# Mutational analysis of a minibinder against PhoU

The target was the phosphate-specific transport system accessory protein PhoU from Eubacteriales.

Target sequence: MTVRVSFDKALVALQHDILKTASLVEKAIYDSVQALVKQDMAAAAQVIMGDDMIDNLCLEIEDRCIKLIATQQPMARDLRIAITGIKILVSLERMGDHCVDIARATMCLSGLLPIVKTLEDIQLMANLARQMVKEGLDAYVNSDVERAREMCAKDDEVDYIFAKIFRDLLAVMTADSKAVVQSAYLLYVSRYLERIADQATNVGEAVIYLVTGERGELN

Starting binder sequence: MSEELYNLVYDLSQEALRAIEEDDEAGLRYYLIQLLYTSISYGLTSEEIFDIVYPIFKRFIKDR

In silico complex, binder last:
Amino acid sequence: MTVRVSFDKALVALQHDILKTASLVEKAIYDSVQALVKQDMAAAAQVIMGDDMIDNLCLEIEDRCIKLIATQQPMARDLRIAITGIKILVSLERMGDHCVDIARATMCLSGLLPIVKTLEDIQLMANLARQMVKEGLDAYVNSDVERAREMCAKDDEVDYIFAKIFRDLLAVMTADSKAVVQSAYLLYVSRYLERIADQATNVGEAVIYLVTGERGELN
Amino acid sequence: MSEELYNLVYDLSQEALRAIEEDDEAGLRYYLIQLLYTSISYGLTSEEIFDIVYPIFKRFIKDR
Repeated sequence: MTVRVSFDKALVALQHDILKTASLVEKAIYDSVQALVKQDMAAAAQVIMGDDMIDNLCLEIEDRCIKLIATQQPMARDLRIAITGIKILVSLERMGDHCVDIARATMCLSGLLPIVKTLEDIQLMANLARQMVKEGLDAYVNSDVERAREMCAKDDEVDYIFAKIFRDLLAVMTADSKAVVQSAYLLYVSRYLERIADQATNVGEAVIYLVTGERGELN
Repeated sequence: MSEELYNLVYDLSQEALRAIEEDDEAGLRYYLIQLLYTSISYGLTSEEIFDIVYPIFKRFIKDR
């Protein structure tokens, strides 16, 4: 097997393991929000414990990227693919951290107020964030700039829902100041979901740079 | 808005912004909750509170 064929095989394996890590992040997003909605403390604890796996995968794959670059000295496009993989791992690790933050907020809440509309909007934000993560990683594997741009544009919808949740919860708080602490924790959850979506746009930007050489913020 | 309320809201907002600059997540939560309580207790409308607090949340999200 020639050095170039061995490198191509290693690069494909690296990208596959990044996709696997992204799938774990998607699951953590879903599980953290479901734990909140159901007030399931055991499920929240599982999300917190599961972050060790995401963290360990990110470290392992990063080490493999660094070793591949150092030993094979890849040129141009292949170097950019490996470096982009490292950038994506940073974003995935941060998303995992935000899932832990959501799970911890669940454990801090003492009985949910009946704010059904807000919980529905939080679930919508989570579903959008998961879709953005999946689409960003699909764009990375396929070097698909148009998919990356389309995914990044969904951040506007996430931002809109966040502002709506903020206004709705302020109306709740001004009507009943006993709701301030629980409403504030729901605002923090919504912020963490907005952060996850923002990290997904960083993945999309990294893919666009990989292919085009252009840097830009796609808000 | 009374001068006392203005000064208290200003001080709490500045502490929240300092917490953002220092990457102090627990401090930021504390000051944002105090800002919300203070604003509500002094009778600010939800729109007035939104105008004060939402930009801090947005900066907290965008300034990393």

All structures and changes in binding were predicted computationally, not measured in the laboratory.

## 1. R29L+F57M

Binder R29 lay against target Y188 and hydrogen-bonded to Y192, while binder F57 touched target F162, F166, L187 and Y188. Owing to R29L+F57M, the modelled complex strengthened, and this variant became the running best.

L29 packed against target Y185 and Y188, and M57 exchanged target F162 for R191, with which it formed a backbone hydrogen bond. Leucine and flexible methionine may have fitted this aromatic surface better, although their effects were not separated.

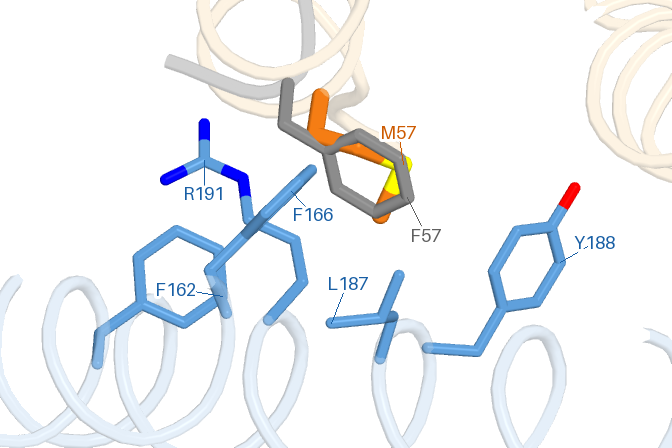
F57M, with the old side chain in gray, the new one in orange and target F162, F166, L187, Y188 and R191 in blue. In every panel, a dashed line is a polar contact in that particular model; a bond that most other predictions lack is treated as absent in the text.

## 2. I40N+K58N

Binder I40 touched target M173 and T174, while binder K58 lay against target F162 and formed a salt bridge with E194. Predicted affinity after I40N+K58N was sharply reduced.

The variant could not be placed reliably. Short, polar asparagine probably replaced neither isoleucine's nonpolar surface nor lysine's reach and charge.

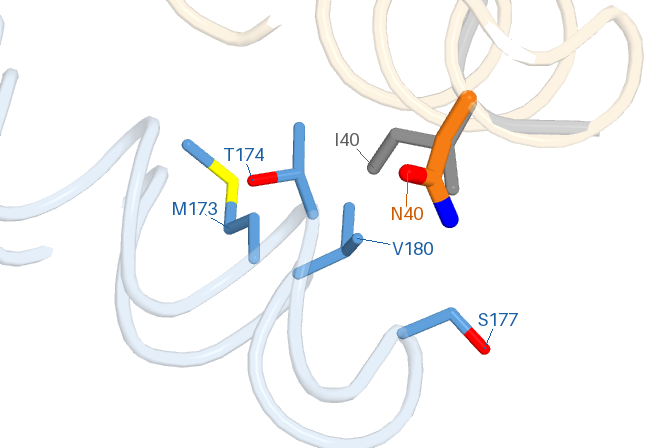
I40N, overlaid on the earlier pose, with target M173, T174, S177 and V180.

## 3. L36I+I61W

Binder L36 contacted target M173 and V180, and binder loop residue I61 rested on target R195. Against the running best, the predicted binding of L36I+I61W was judged worse.

I36 added target L170 and W61 added target R191, but binder L32 and F60 both left target Y188. The new shapes may have gained local contacts at the expense of packing elsewhere.

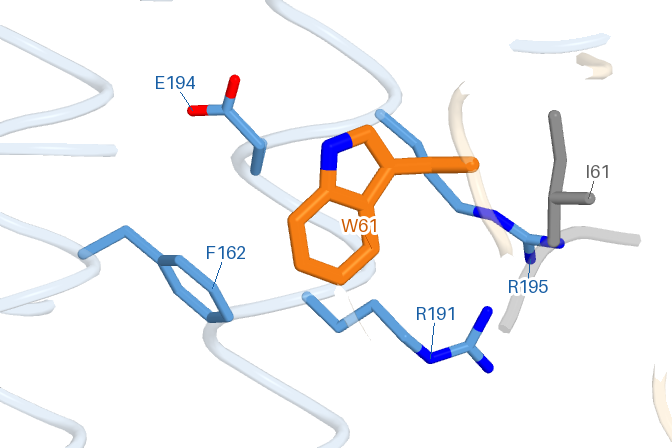
I61W with target F162, R191, E194 and R195.

## 4. I49N+M57V

In binder helix 3, I49 touched target L170, and M57 touched target F166, L187, Y188 and R191. With I49N+M57V, the modelled complex weakened greatly.

No dependable pose emerged. Asparagine may have been too polar for its leucine neighbor, or valine too short to span methionine's contacts.

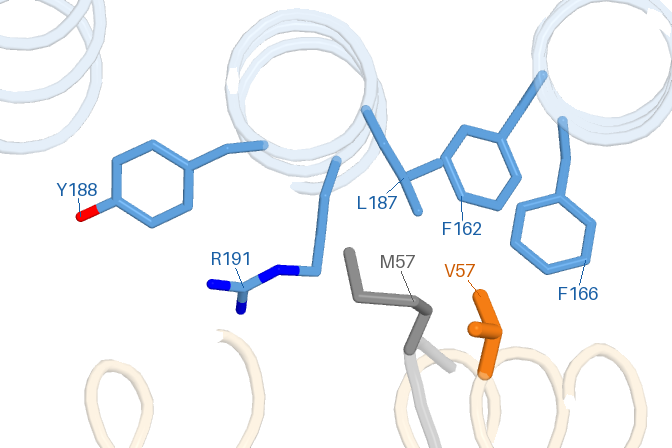
M57V with target F162, F166, L187, Y188 and R191.

## 5. V53W+I61E

Binder V53 lay against target F166, and binder I61 against target R195. Computed affinity after V53W+I61E fell steeply.

W53 still touched target F166, whereas E61 lost its packing and sat near target E194, another negative residue. Binder L32 and F60 again left target Y188. Charge repulsion, tryptophan's bulk or both could have been responsible.

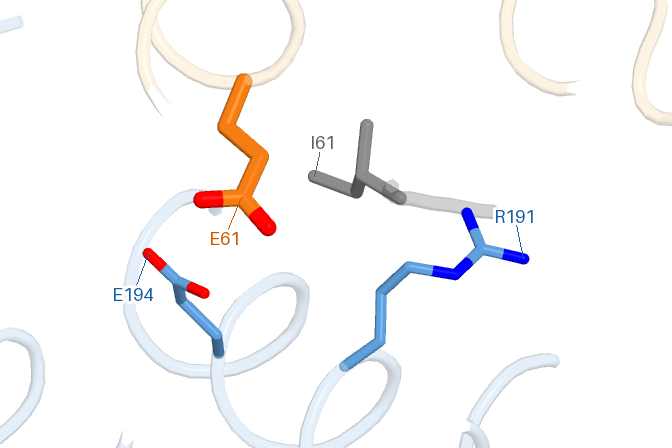
I61E with target R191 and E194, the old binder overlaid on the new pose.

## 6. E25I+L36V

Binder E25 made a backbone hydrogen bond with target Y188 and lay near the similarly charged target D101, while binder L36 touched target M173 and V180. Compared with the running best, E25I+L36V was predicted to bind far worse.

Its placement was uncertain. Any relief of repulsion was apparently outweighed, perhaps because both new residues were β-branched and less suited to helix 2.

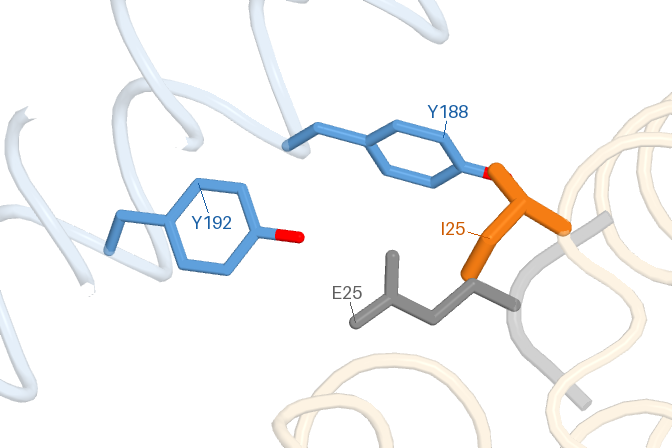
E25I with target Y188 and Y192.

## 7. L36Y+R64D

Binder L36 sat against target M173 and V180, whereas the binder's terminal R64 only grazed target R94. Owing to L36Y+R64D, the predicted complex became much weaker.

New contacts could not be assigned with confidence. Tyrosine may have crowded the leucine site, although an effect of the charge reversal could not be excluded.

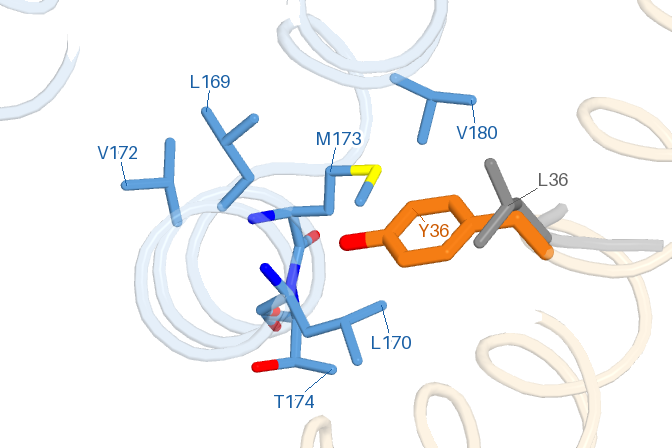
L36Y, overlaid on the earlier pose, with target residues including L170, M173 and V180.

## 8. E25M+F50Y

Binder E25 lay near target D101 and Y188, and binder F50 packed against target F166, R167 and L170. Expected affinity after E25M+F50Y was reduced.

The binder adopted a different pose, with M25 on target F166. Y50 touched target T174, S177 and V180 and hydrogen-bonded to the T174 backbone. The added hydroxyl or the lost charge may have disfavored the original arrangement.

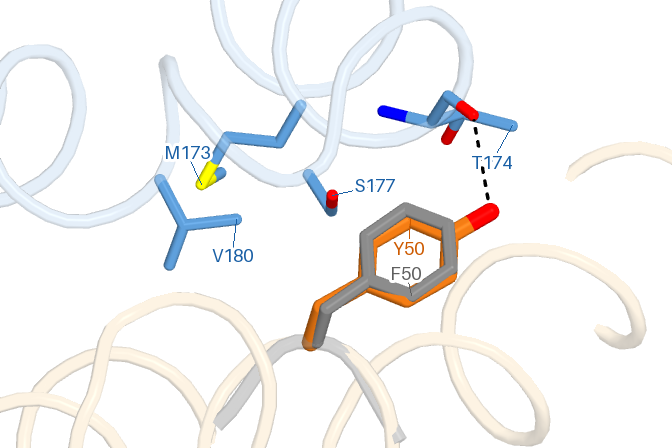
F50Y with target M173, T174, S177 and V180, the old binder overlaid on the new pose.

## 9. Y37K+V53A

Binder Y37 touched target S177 and V180, and binder V53 touched target F166. Y37K+V53A was predicted to bind better than the running best, and both mutations were carried forward.

K37 retained target V180, and A53 retained target F166. Binder K58 regained a salt bridge with target D159, while binder F60 shifted from target Y188 and R191 to R195. Small, helix-favoring alanine may have eased packing, but lysine could also have contributed.

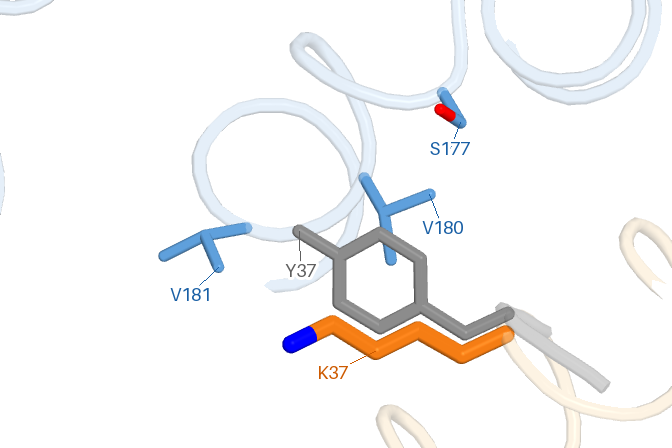
Y37K with target S177, V180 and V181.

## 10. Y54L+D63Q

Binder Y54 covered target F162, A163 and F166, while binder D63 had only marginal contact with target R94. With Y54L+D63Q, the modelled complex weakened substantially.

No reliable pose was found. Losing an aromatic ring beside two target phenylalanines seemed the likelier cause, although neither mutation was tried alone.

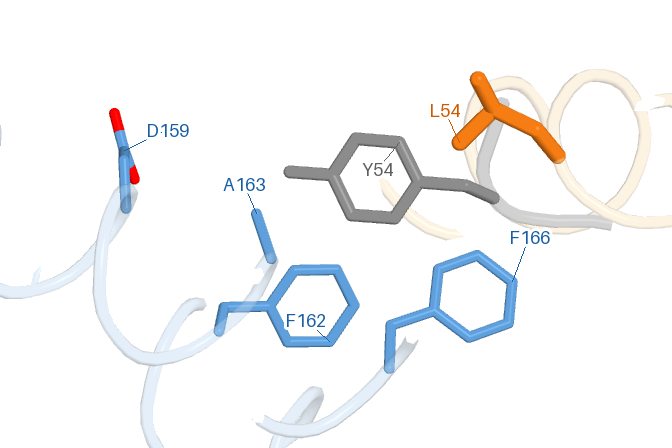
Y54L with target D159, F162, A163 and F166.

## 11. M57W

Binder M57 sat among target F166, L187, Y188 and R191. Predicted affinity after M57W was greatly reduced.

W57 kept these neighbors and added target F162. However, binder K58 lost target F162 and E194, and binder L36 lost target V180. The large, rigid ring probably displaced other parts of the interface.

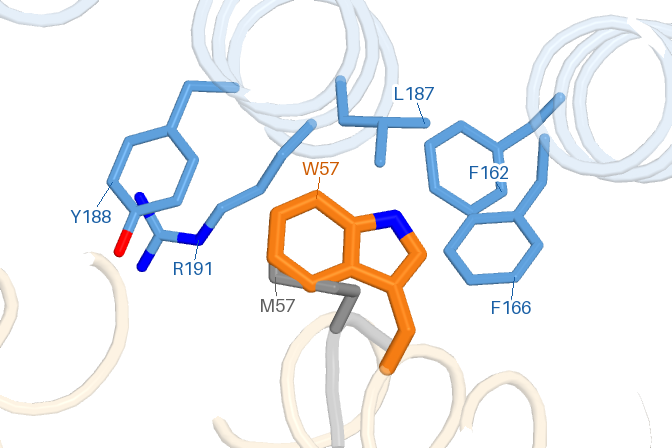
M57W with target F162, F166, L187, Y188 and R191.

## 12. I61L

In the running best, binder I61 only brushed target R195. The predicted binding of I61L was judged far better, making it the new running best.

L61 packed against target Y192 and R195 and made a backbone hydrogen bond with the latter. Binder F60 returned to target Y188, and binder K58 gained a backbone hydrogen bond with target R191 while losing D159. Moving the side-chain branch one carbon outward probably let the loop settle against the target.

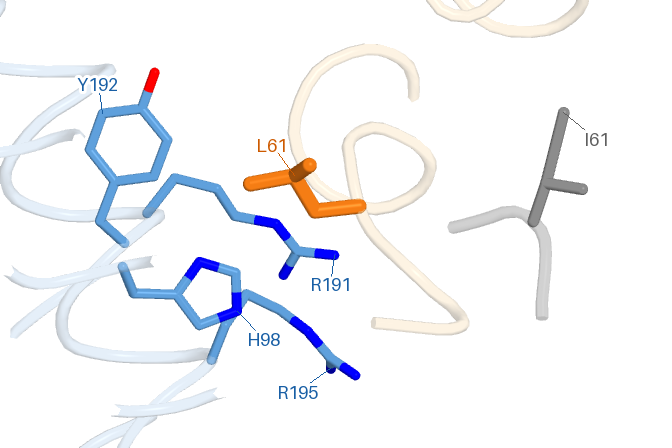
I61L with target H98, R191, Y192 and R195, the old binder overlaid on the new pose.

## 13. K58I+F60Y

Binder K58 contacted target F162, R191 and E194, and binder F60 contacted target Y188, R191 and Y192. Owing to K58I+F60Y, the computed complex weakened sharply.

I58 kept only target F162, while Y60 lay against target R191 and R195, away from both tyrosines. Loss of the salt bridge to target E194, the aromatic packing or the backbone hydrogen bonds could have explained the decline.

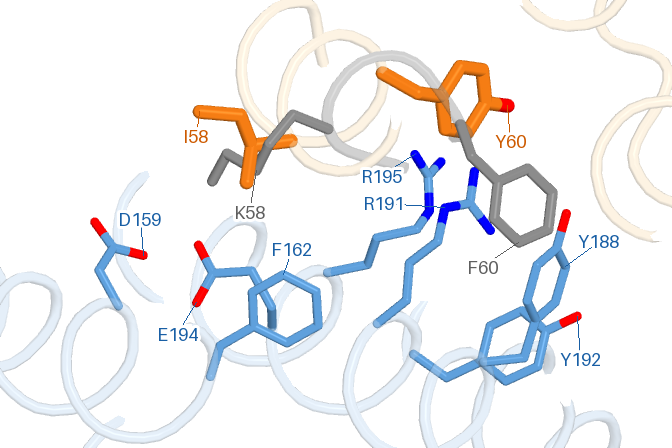
K58I+F60Y with target residues including F162, Y188, R191, Y192 and E194.

## 14. F60I+D63L

Binder F60 rested on target Y188, R191 and Y192, whereas binder D63 scarcely reached target R94 and R195. Modelled affinity after F60I+D63L was much lower.

Neither new residue maintained contact with the target, and binder K58 lost its backbone hydrogen bond with target R191. Hydrophobicity alone apparently could not anchor the loop, which may have needed the phenyl ring.

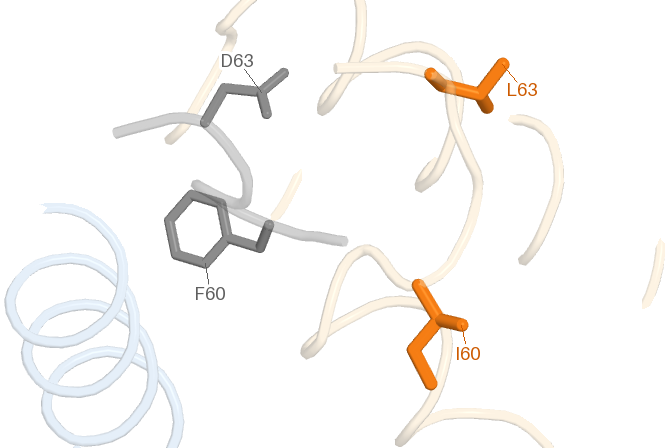
F60I+D63L, the old binder overlaid on the new pose, with no target residue near enough to draw.

## 15. L29F

Binder L29 touched target A184, Y185 and Y188. The predicted binding of L29F was judged roughly equivalent to that of the running best, so leucine was retained.

F29 kept the same contacts, and binder I33 gained target V180. This site appeared to accommodate either hydrophobic side chain.

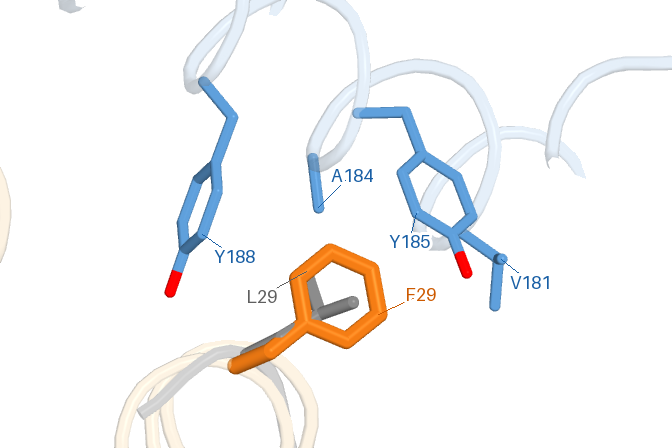
L29F with target V181, A184, Y185 and Y188.

## Final design and target preferences

The best design carried R29L+Y37K+V53A+F57M+I61L. Its interface was modelled with confidence, and its predicted binding was far better than that of the starting binder.

Final binder sequence: MSEELYNLVYDLSQEALRAIEEDDEAGLLYYLIQLLKTSISYGLTSEEIFDIAYPIMKRFLKDR

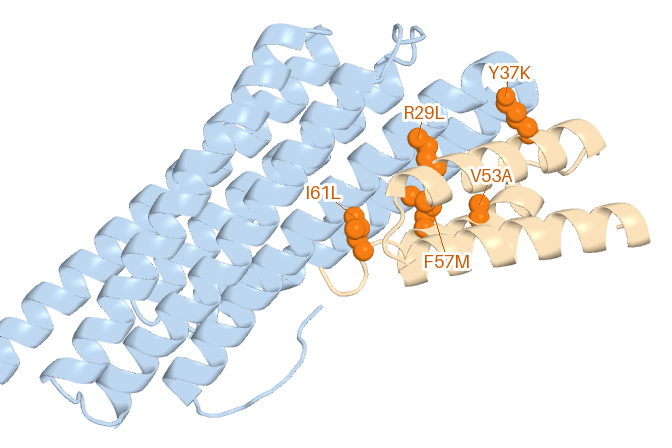
The final complex, with the target in pale blue, the binder in pale orange and side chains differing from the start as orange spheres.

The predictions favored a largely hydrophobic binder face along the target's helices. On helix 2, this meant leucine or phenylalanine at position 29 against target Y185 and Y188, with binder L36 and I40 against target M173. On helix 3, it meant binder I49 against target L170, and aromatic residues at positions 50 and 54 around target F166, with a small residue at 53. Flexible methionine was favored at position 57, and lysine at 58 within reach of target E194. In the loop, the preference was for phenylalanine at position 60 against target Y188 and Y192 and, most clearly, leucine at 61 against target Y192 and R195.

The predictions disfavored tryptophan at binder position 57. On the less certain evidence of paired mutations, they also argued against asparagine at 40 or 49, valine at 57, tryptophan at 53 or 61, glutamate at 61, and the tested replacements of binder E25, L36, F50, Y54, K58 and F60. Overall, they favored side chains shaped to preserve neighboring contacts over those that simply added bulk.